Editing a minibinder against a YmaF family protein

The starting design is an 80-residue, mostly helical minibinder that lies across strands and loops of its target, a YmaF family protein (possibly just one domain of it).

Target: MDSYRGRYPYRRNHIHEYEGATTFNDGHIHRYKGYTGRPIPTGAGHVHYYRGYTTLNDRHRHEYYGYTSVPIPVPGGHIHYINGRTTYVDGHIHRYEDRVSQQIYR

Starting design: GEEEEELSRKEAIREHAGIARADLAEALGLSSKEAVDPDTEFGKRFMAAHDKLLQKDFKSDREMRRAIRRMKREILKALQ

Predicted structure:
Amino acid sequence: MDSYRGRYPYRRNHIHEYEGATTFNDGHIHRYKGYTGRPIPTGAGHVHYYRGYTTLNDRHRHEYYGYTSVPIPVPGGHIHYINGRTTYVDGHIHRYEDRVSQQIYR
Amino acid sequence: GEEEEELSRKEAIREHAGIARADLAEALGLSSKEAVDPDTEFGKRFMAAHDKLLQKDFKSDREMRRAIRRMKREILKALQ
Repeated sequence: MDSYRGRYPYRRNHIHEYEGATTFNDGHIHRYKGYTGRPIPTGAGHVHYYRGYTTLNDRHRHEYYGYTSVPIPVPGGHIHYINGRTTYVDGHIHRYEDRVSQQIYR
Repeated sequence: GEEEEELSRKEAIREHAGIARADLAEALGLSSKEAVDPDTEFGKRFMAAHDKLLQKDFKSDREMRRAIRRMKREILKALQ
């Protein structure tokens, strides 16, 4: 496979790991951890789908999902941003904003 | 079956919409953080349009892709 497939070509399938904490809403936070899916090519590079469930806090948990930003170059590879809101559960939502790890080849 | 085909279509909509969001953000000159923020003017418009796309019963991939291209043009027109 040739190296010139768009602005930030990827040569091997890979995923990214993420973890963090939501915003403080309704008197509590949740934590989240997971892995993205595989790369989805775009005109500006690629993105990844992600989904998961938060930790159980205050007797409930939320689902979250979305797509990452396009790649952000860093020494040795690239990362992406995630940013979104959880599902509405127990009368509220939370926000999350984070960076994923560098690529994990699989 | 019919349930698996519907799930596959929803996955296709999500994939093409995710690509469209990234391409729109680049065309609008948004930062990587702005591109994924659901609470910006762009984010709100994109999420509303995305939800509508997921509710439509497209007869073909071509119809779906046309709808996504139309969404892209409308968001660009509103925000350029």

The binder's first helix meets target I40, T42, G43, A44 and Y67. Its second helix rests against target S69, I72, Y81 and N83. In the following loop, P38 touches target N83 and G84, and D39 forms salt bridges with target R85 and R95.

All structures and binding outcomes here are computational estimates, and none has been measured. Each mutant is made from, and compared with, the incumbent, meaning the best design so far. Target residues are always marked as such, and all others belong to the binder.

1. Q: K33 in helix 2 leans on target Y81, and P38 on target N83 and G84. What does K33I+P38E do? A: The mutant is predicted to bind more weakly, and it cannot be placed reliably on the target. Losing proline may loosen the loop, but the two edits cannot be judged separately.

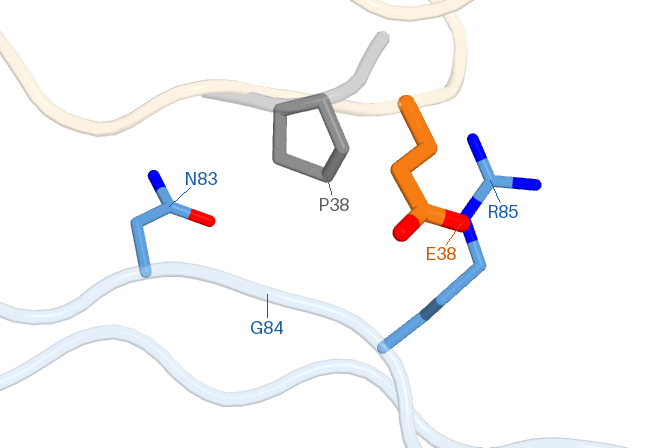
P38E is overlaid on the incumbent's pose near target N83, G84 and R85, with the old side chain gray, the new one orange and target residues blue. Dashes in these pictures mark polar contacts in a single prediction; the description keeps to bonds found in a majority of the models.

2. Q: V36 in helix 2 nestles against target S69 and N83. How does V36H fare? A: It underperforms in silico, with no dependable binding arrangement. A larger, more polar ring probably fits poorly where the compact valine sits.

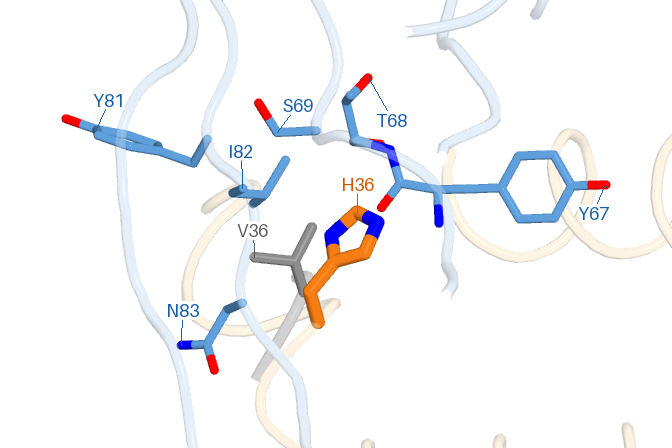
V36H is overlaid on the incumbent's pose among target T68, S69, Y81 and N83.

3. Q: D23 in helix 1 hydrogen-bonds to the backbone of target G43, while V36 contacts target S69 and N83. What about D23S+V36I? A: This is expected to be a weaker binder, and its placement is uncertain. Position 36 may lack room for anything larger than valine, though the loss of D23 could also be responsible.

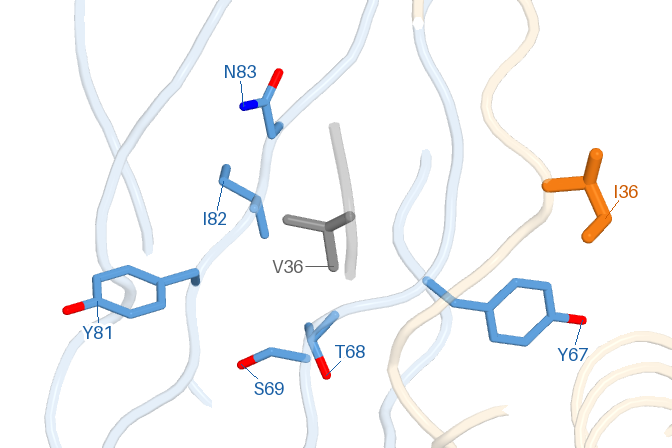
V36I is laid onto the incumbent's pose beside target S69, Y81 and N83.

4. Q: E15 in helix 1 touches target I40, and its backbone hydrogen-bonds to target Y67. What follows from E15Y? A: The mutant is predicted to bind more tightly and becomes the incumbent. The binder shifts, Y15 lies against target I40 and P41, and R14 gains a hydrogen bond to target Y49. An aromatic ring likely suits this nonpolar patch better than a carboxylate does.

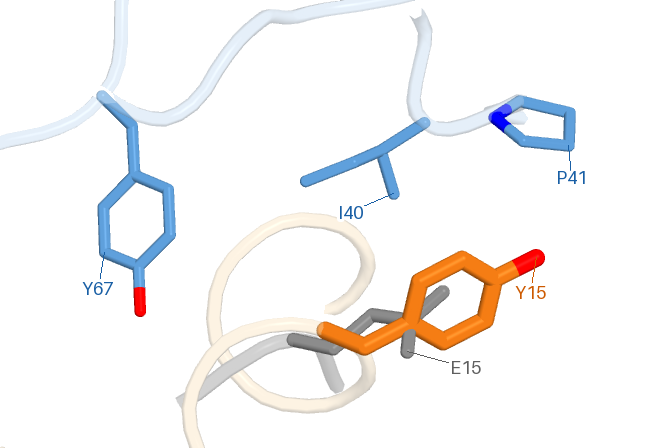
E15Y is shown with target I40, P41 and Y67.

5. Q: In helix 1, G18 grazes target V47 and Y67, and E26 grazes target G43 and A44. What comes of G18V+E26L? A: Predicted binding weakens, and no trustworthy pose emerges. Glycine may let the helix approach more closely than a branched valine allows, but that edit is not tested alone.

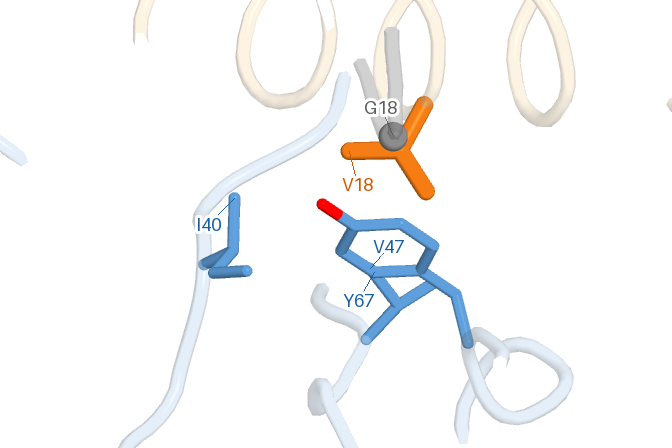
G18V appears beside target I40, V47 and Y67.

6. Q: M47 in helix 3 only brushes target Y65, and D61 in helix 4 has no consistent partner. How does M47R+D61P compare? A: It is expected to be a far stronger binder, and both edits are carried forward. R47 lies along target Y65 and hydrogen-bonds to it, while P61 meets target D2, S3 and Y4. V36 adds contact with target T68, although R21 loses its hydrogen bond to the backbone of target Y67, and D39 its salt bridge to target R85. Arginine's reach and the removal of an acid near target D2 may both help, in unknown shares.

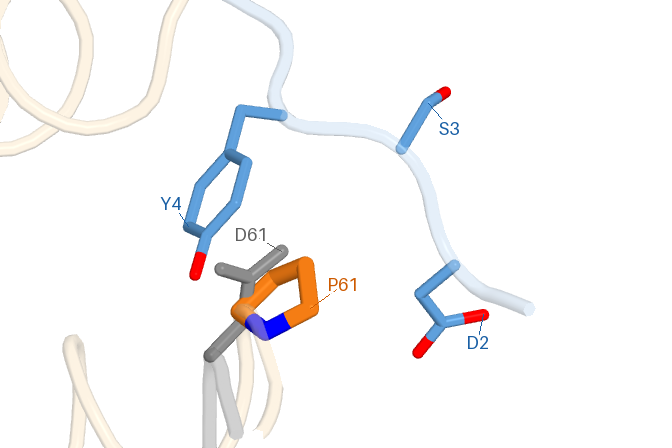
D61P is shown with target D2, S3 and Y4.

7. Q: Y15 now contacts target G6, Y8, I40 and P41 and hydrogen-bonds to the backbone of target R7. What happens with Y15N? A: The mutant is predicted to bind far more weakly, and its position on the target is unresolved. Asparagine is probably too small and polar to span these two stretches of target loop as tyrosine does.

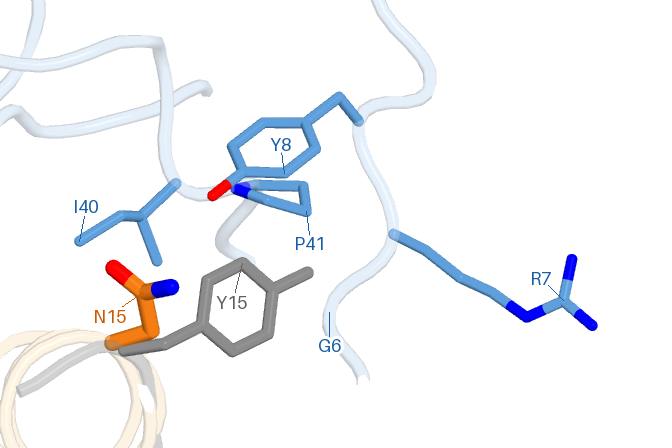
Y15N is overlaid on the incumbent's pose amid target G6, R7, Y8, I40 and P41.

8. Q: P61 rests against target D2, S3 and Y4. What does P61H do? A: Predicted binding is about the same, so proline stays. H61 touches target Y4 and hydrogen-bonds to target Y8. Nearby, E6 and R9 gain hydrogen bonds while E4 loses its salt bridge to target R7. These changes may offset one another.

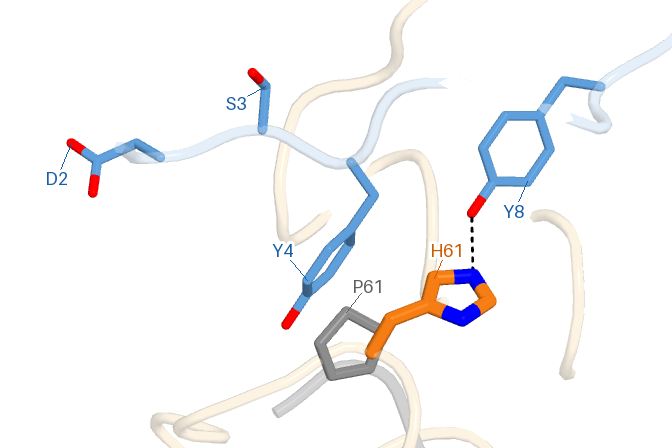
P61H appears with target D2, S3, Y4 and Y8.

9. Q: The loop residue S60 makes only glancing contact with target Y4. How does S60E fare? A: It is roughly level with the incumbent in silico and is not kept. E60 sits near the similarly charged target D2, while E6 gains a hydrogen bond to target S3. Water may screen the repulsion at this loosely engaged spot.

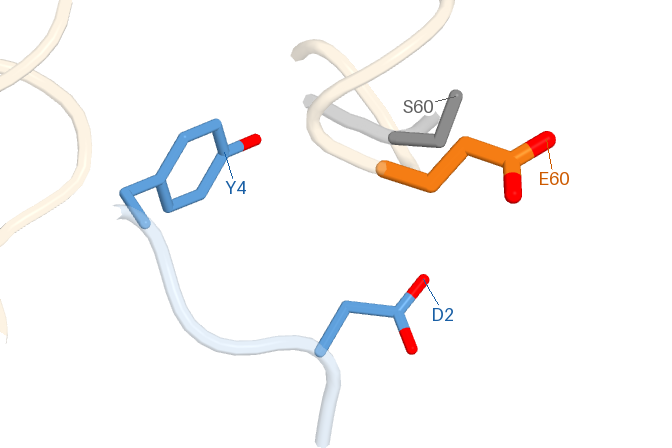
S60E is shown near target D2 and Y4.

10. Q: S32 in helix 2 touches target Y81, and D39 forms a salt bridge with target R95. What follows from S32M+D39Q? A: A much weaker binder is expected, with no reliable pose. Methionine may crowd the tyrosine, and neutral glutamine cannot keep the charge pairing. Either could account for the drop.

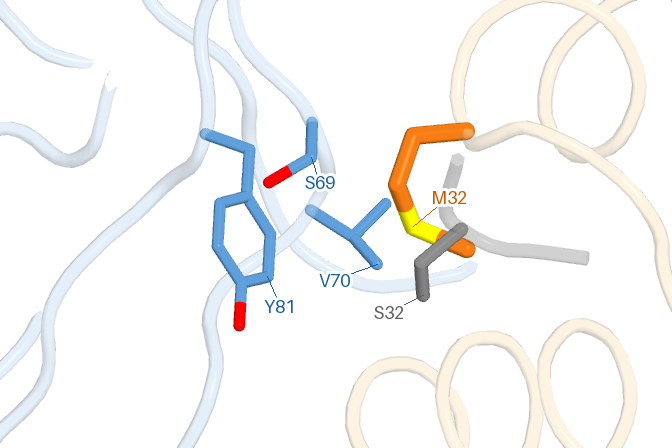
S32M appears beside target S69, V70 and Y81.

11. Q: E5, in the binder's opening loop, has a salt bridge to target R38 and a backbone-to-backbone hydrogen bond with target G6. What does the charge reversal E5R do? A: Predicted binding hardly changes, and the incumbent stays. Binder R5 now sits near the positive target R38, but it keeps the backbone bond and touches target Y8, while G1 pairs with the backbone of target Y10. Backbone pairing may matter more here than charge.

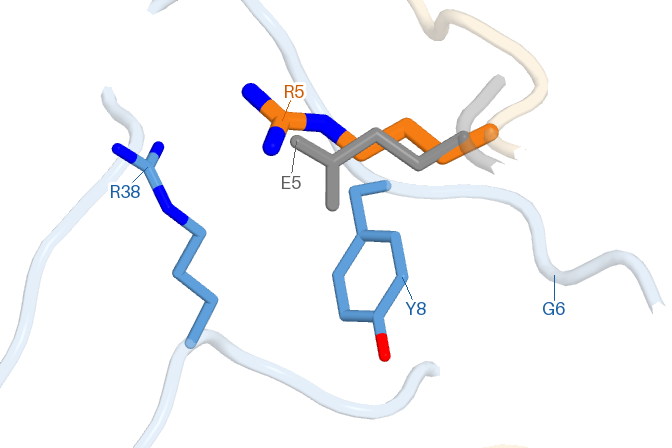
E5R is shown with target G6, Y8 and R38.

12. Q: In helix 1, A12 sits against target Y4 and R21 against target Y67. What about A12F+R21E? A: It underperforms by a wide margin in silico, and its contacts cannot be read with confidence. Phenylalanine may overfill alanine's space, or glutamate may be a poor partner for the tyrosine ring. The pair leaves this open.

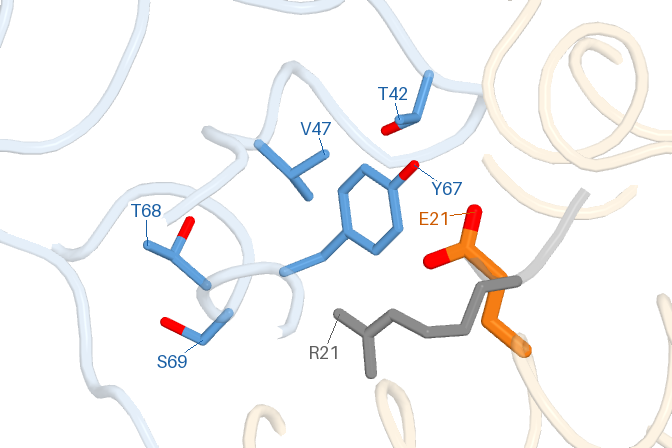
R21E appears among target T42, V47, Y67 and S69.

13. Q: A22 in helix 1 contacts target T42, and P38 contacts target N83 and G84. How does A22T+P38A compare? A: It is predicted to bind far more weakly. T22 still meets target T42, and A38 touches target G84 while its backbone hydrogen-bonds to target N83. However, the binder moves, and E4 and E5 lose their respective salt bridges to target R7 and R38. Extra bulk at 22 or a looser loop at 38 may disturb the overall fit.

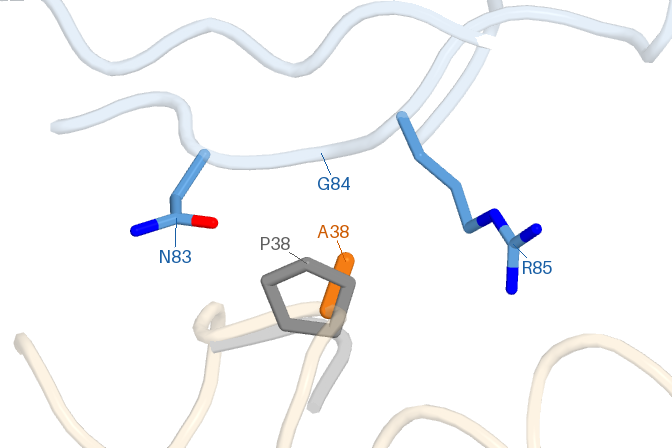
P38A is shown with target N83, G84 and R85.

14. Q: The loop residue E4 forms salt bridges with target R5 and R7, as D39 does with target R95. What comes of E4Q+D39S? A: The mutant is expected to be a far weaker binder and has no convincing placement. Removing both acids probably costs attraction to these arginines. D39 is also replaced in mutant 10, but neither case isolates it.

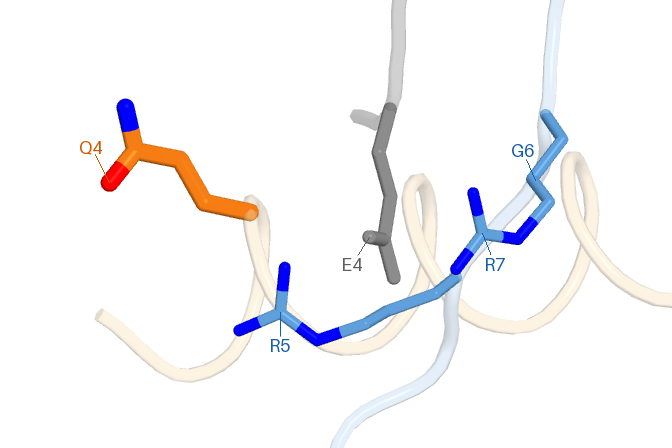
E4Q is laid onto the incumbent's pose near target R5, G6 and R7.

15. Q: R21 lies against target Y67. What happens with R21F? A: The mutant is predicted to bind far more tightly and takes over as the incumbent. F21 keeps the contact with target Y67, and the backbone of G18 gains a hydrogen bond to that tyrosine. Ring-to-ring packing likely gives a snugger fit than the flexible, charged arginine offers.

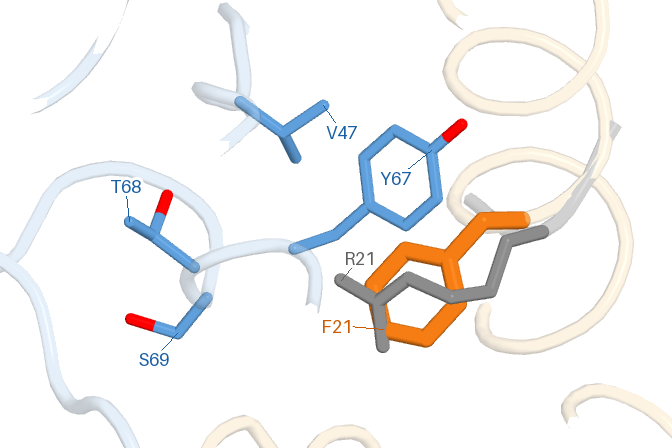
R21F appears with target V47, Y67, T68 and S69.

16. Q: E26 just skims target A44. How does E26Q fare? A: The two designs perform alike in silico, so glutamate stays. Q26 makes the same faint contact, and E4 loses its packing against target R7. Position 26 seems too peripheral for its charge to matter much.

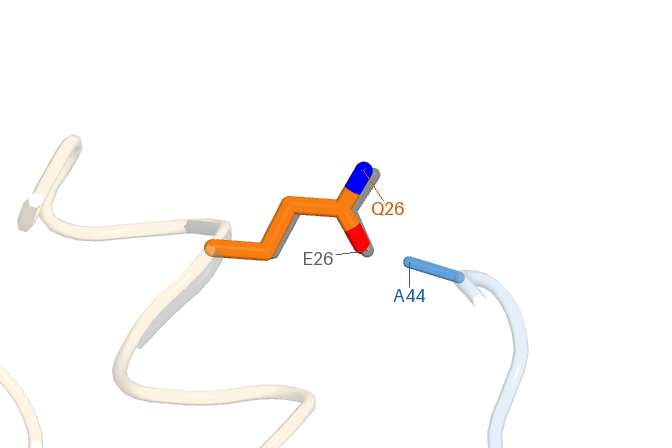
E26Q is shown beside target A44.

17. Q: E5 pairs with the backbone of target G6 and the charge of target R38, while E6 lightly touches target Y4 and R5. What does E5I+E6M do? A: Predicted binding is essentially unchanged, and neither edit is kept. I5 loses the salt bridge but retains the backbone bond and meets target Y8, while M6 contacts target S3 and R5. As with E5R, the backbone seems to hold this segment in place.

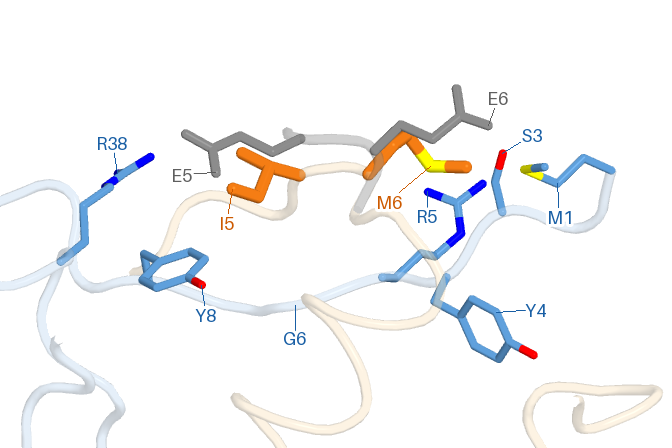
E5I+E6M appears with target S3, R5, G6, Y8 and R38.

18. Q: In the present incumbent, P61 touches target S3. What follows from P61M? A: The mutant is expected to bind about as well, and the incumbent stands. M61 rests on target Y4, while E6 and R9 gain hydrogen bonds to target S3 and D2, respectively. Since histidine and methionine both serve, proline's rigidity appears unnecessary here.

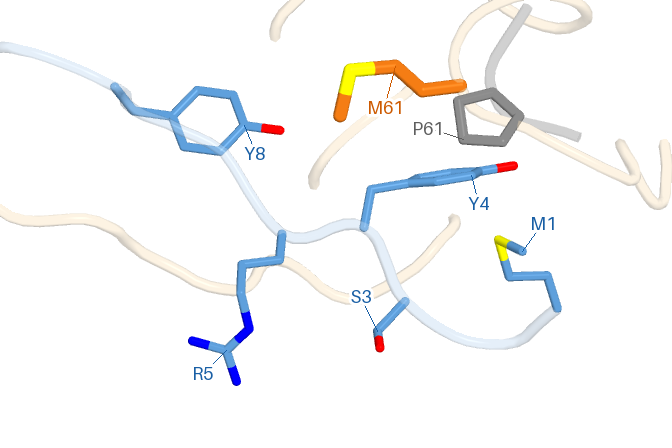
P61M is shown near target S3, Y4, R5 and Y8.

19. Q: H50 in helix 3 both presses against and hydrogen-bonds to target Y67. How does H50E compare? A: It underperforms in silico and is dropped. E50 keeps both kinds of contact and some hydrogen bonds appear elsewhere, but G18 loses its backbone bond to target Y67, and E4 its contact with target R7. Histidine's ring may suit the tyrosine better than a carboxylate does, though the contacts give no clear explanation.

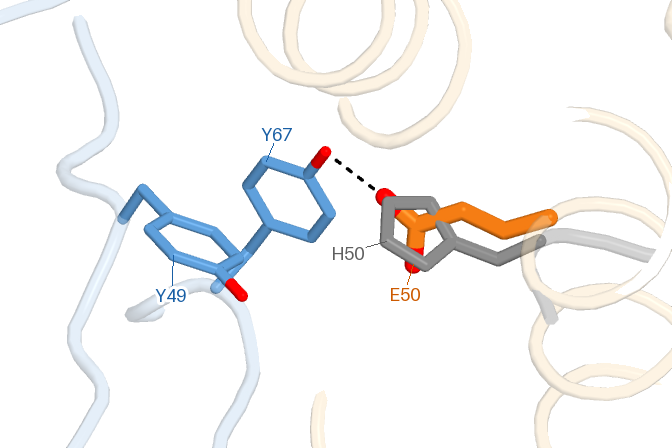
H50E appears with target Y49 and Y67.

The best design overall is mutant 15, which carries E15Y+R21F+M47R+D61P. It has a confidently modelled interface and is predicted to bind far more tightly than the starting design.

Final design: GEEEEELSRKEAIRYHAGIAFADLAEALGLSSKEAVDPDTEFGKRFRAAHDKLLQKDFKSPREMRRAIRRMKREILKALQ

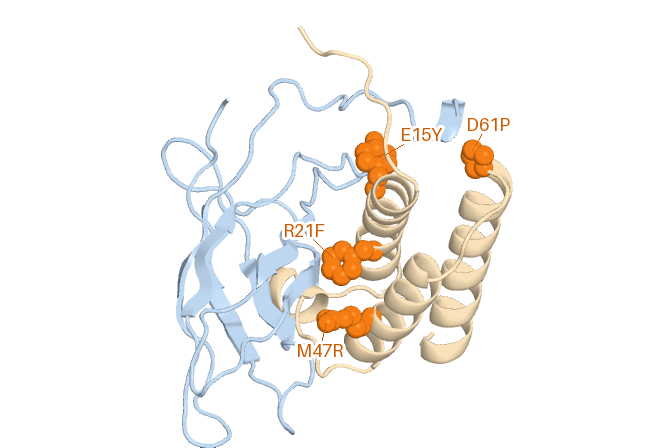
The whole final complex shows the target in pale blue and the binder in pale orange, with side chains that differ from the start as orange spheres.

What does this target want from a binder? The predictions favor aromatic side chains on helix 1: tyrosine at 15 against target Y8, I40 and P41, and phenylalanine at 21 against target Y67. Each is supported by a single edit. Target Y67 is a hub, also engaged by F46, H50 and the backbones of R14 and G18, and histidine is preferred to glutamate at 50. Arginine at 47, reaching target Y65, is favored together with replacing the aspartate at 61, where proline, histidine and methionine do similarly well.

The predictions also favor keeping the compact valine at 36. Paired edits suggest, less firmly, keeping small residues at 12, 18, 22 and 32, proline at 38, and acids at 4 and 39 facing the target's arginines. Positions 5, 6 and 60 tolerate the changes tried, and 26 accepts glutamine. The things to avoid are a small polar residue at 15, an acid beside target Y67, extra bulk where the helices already sit close, and the joint loss of the acids at 4 and 39.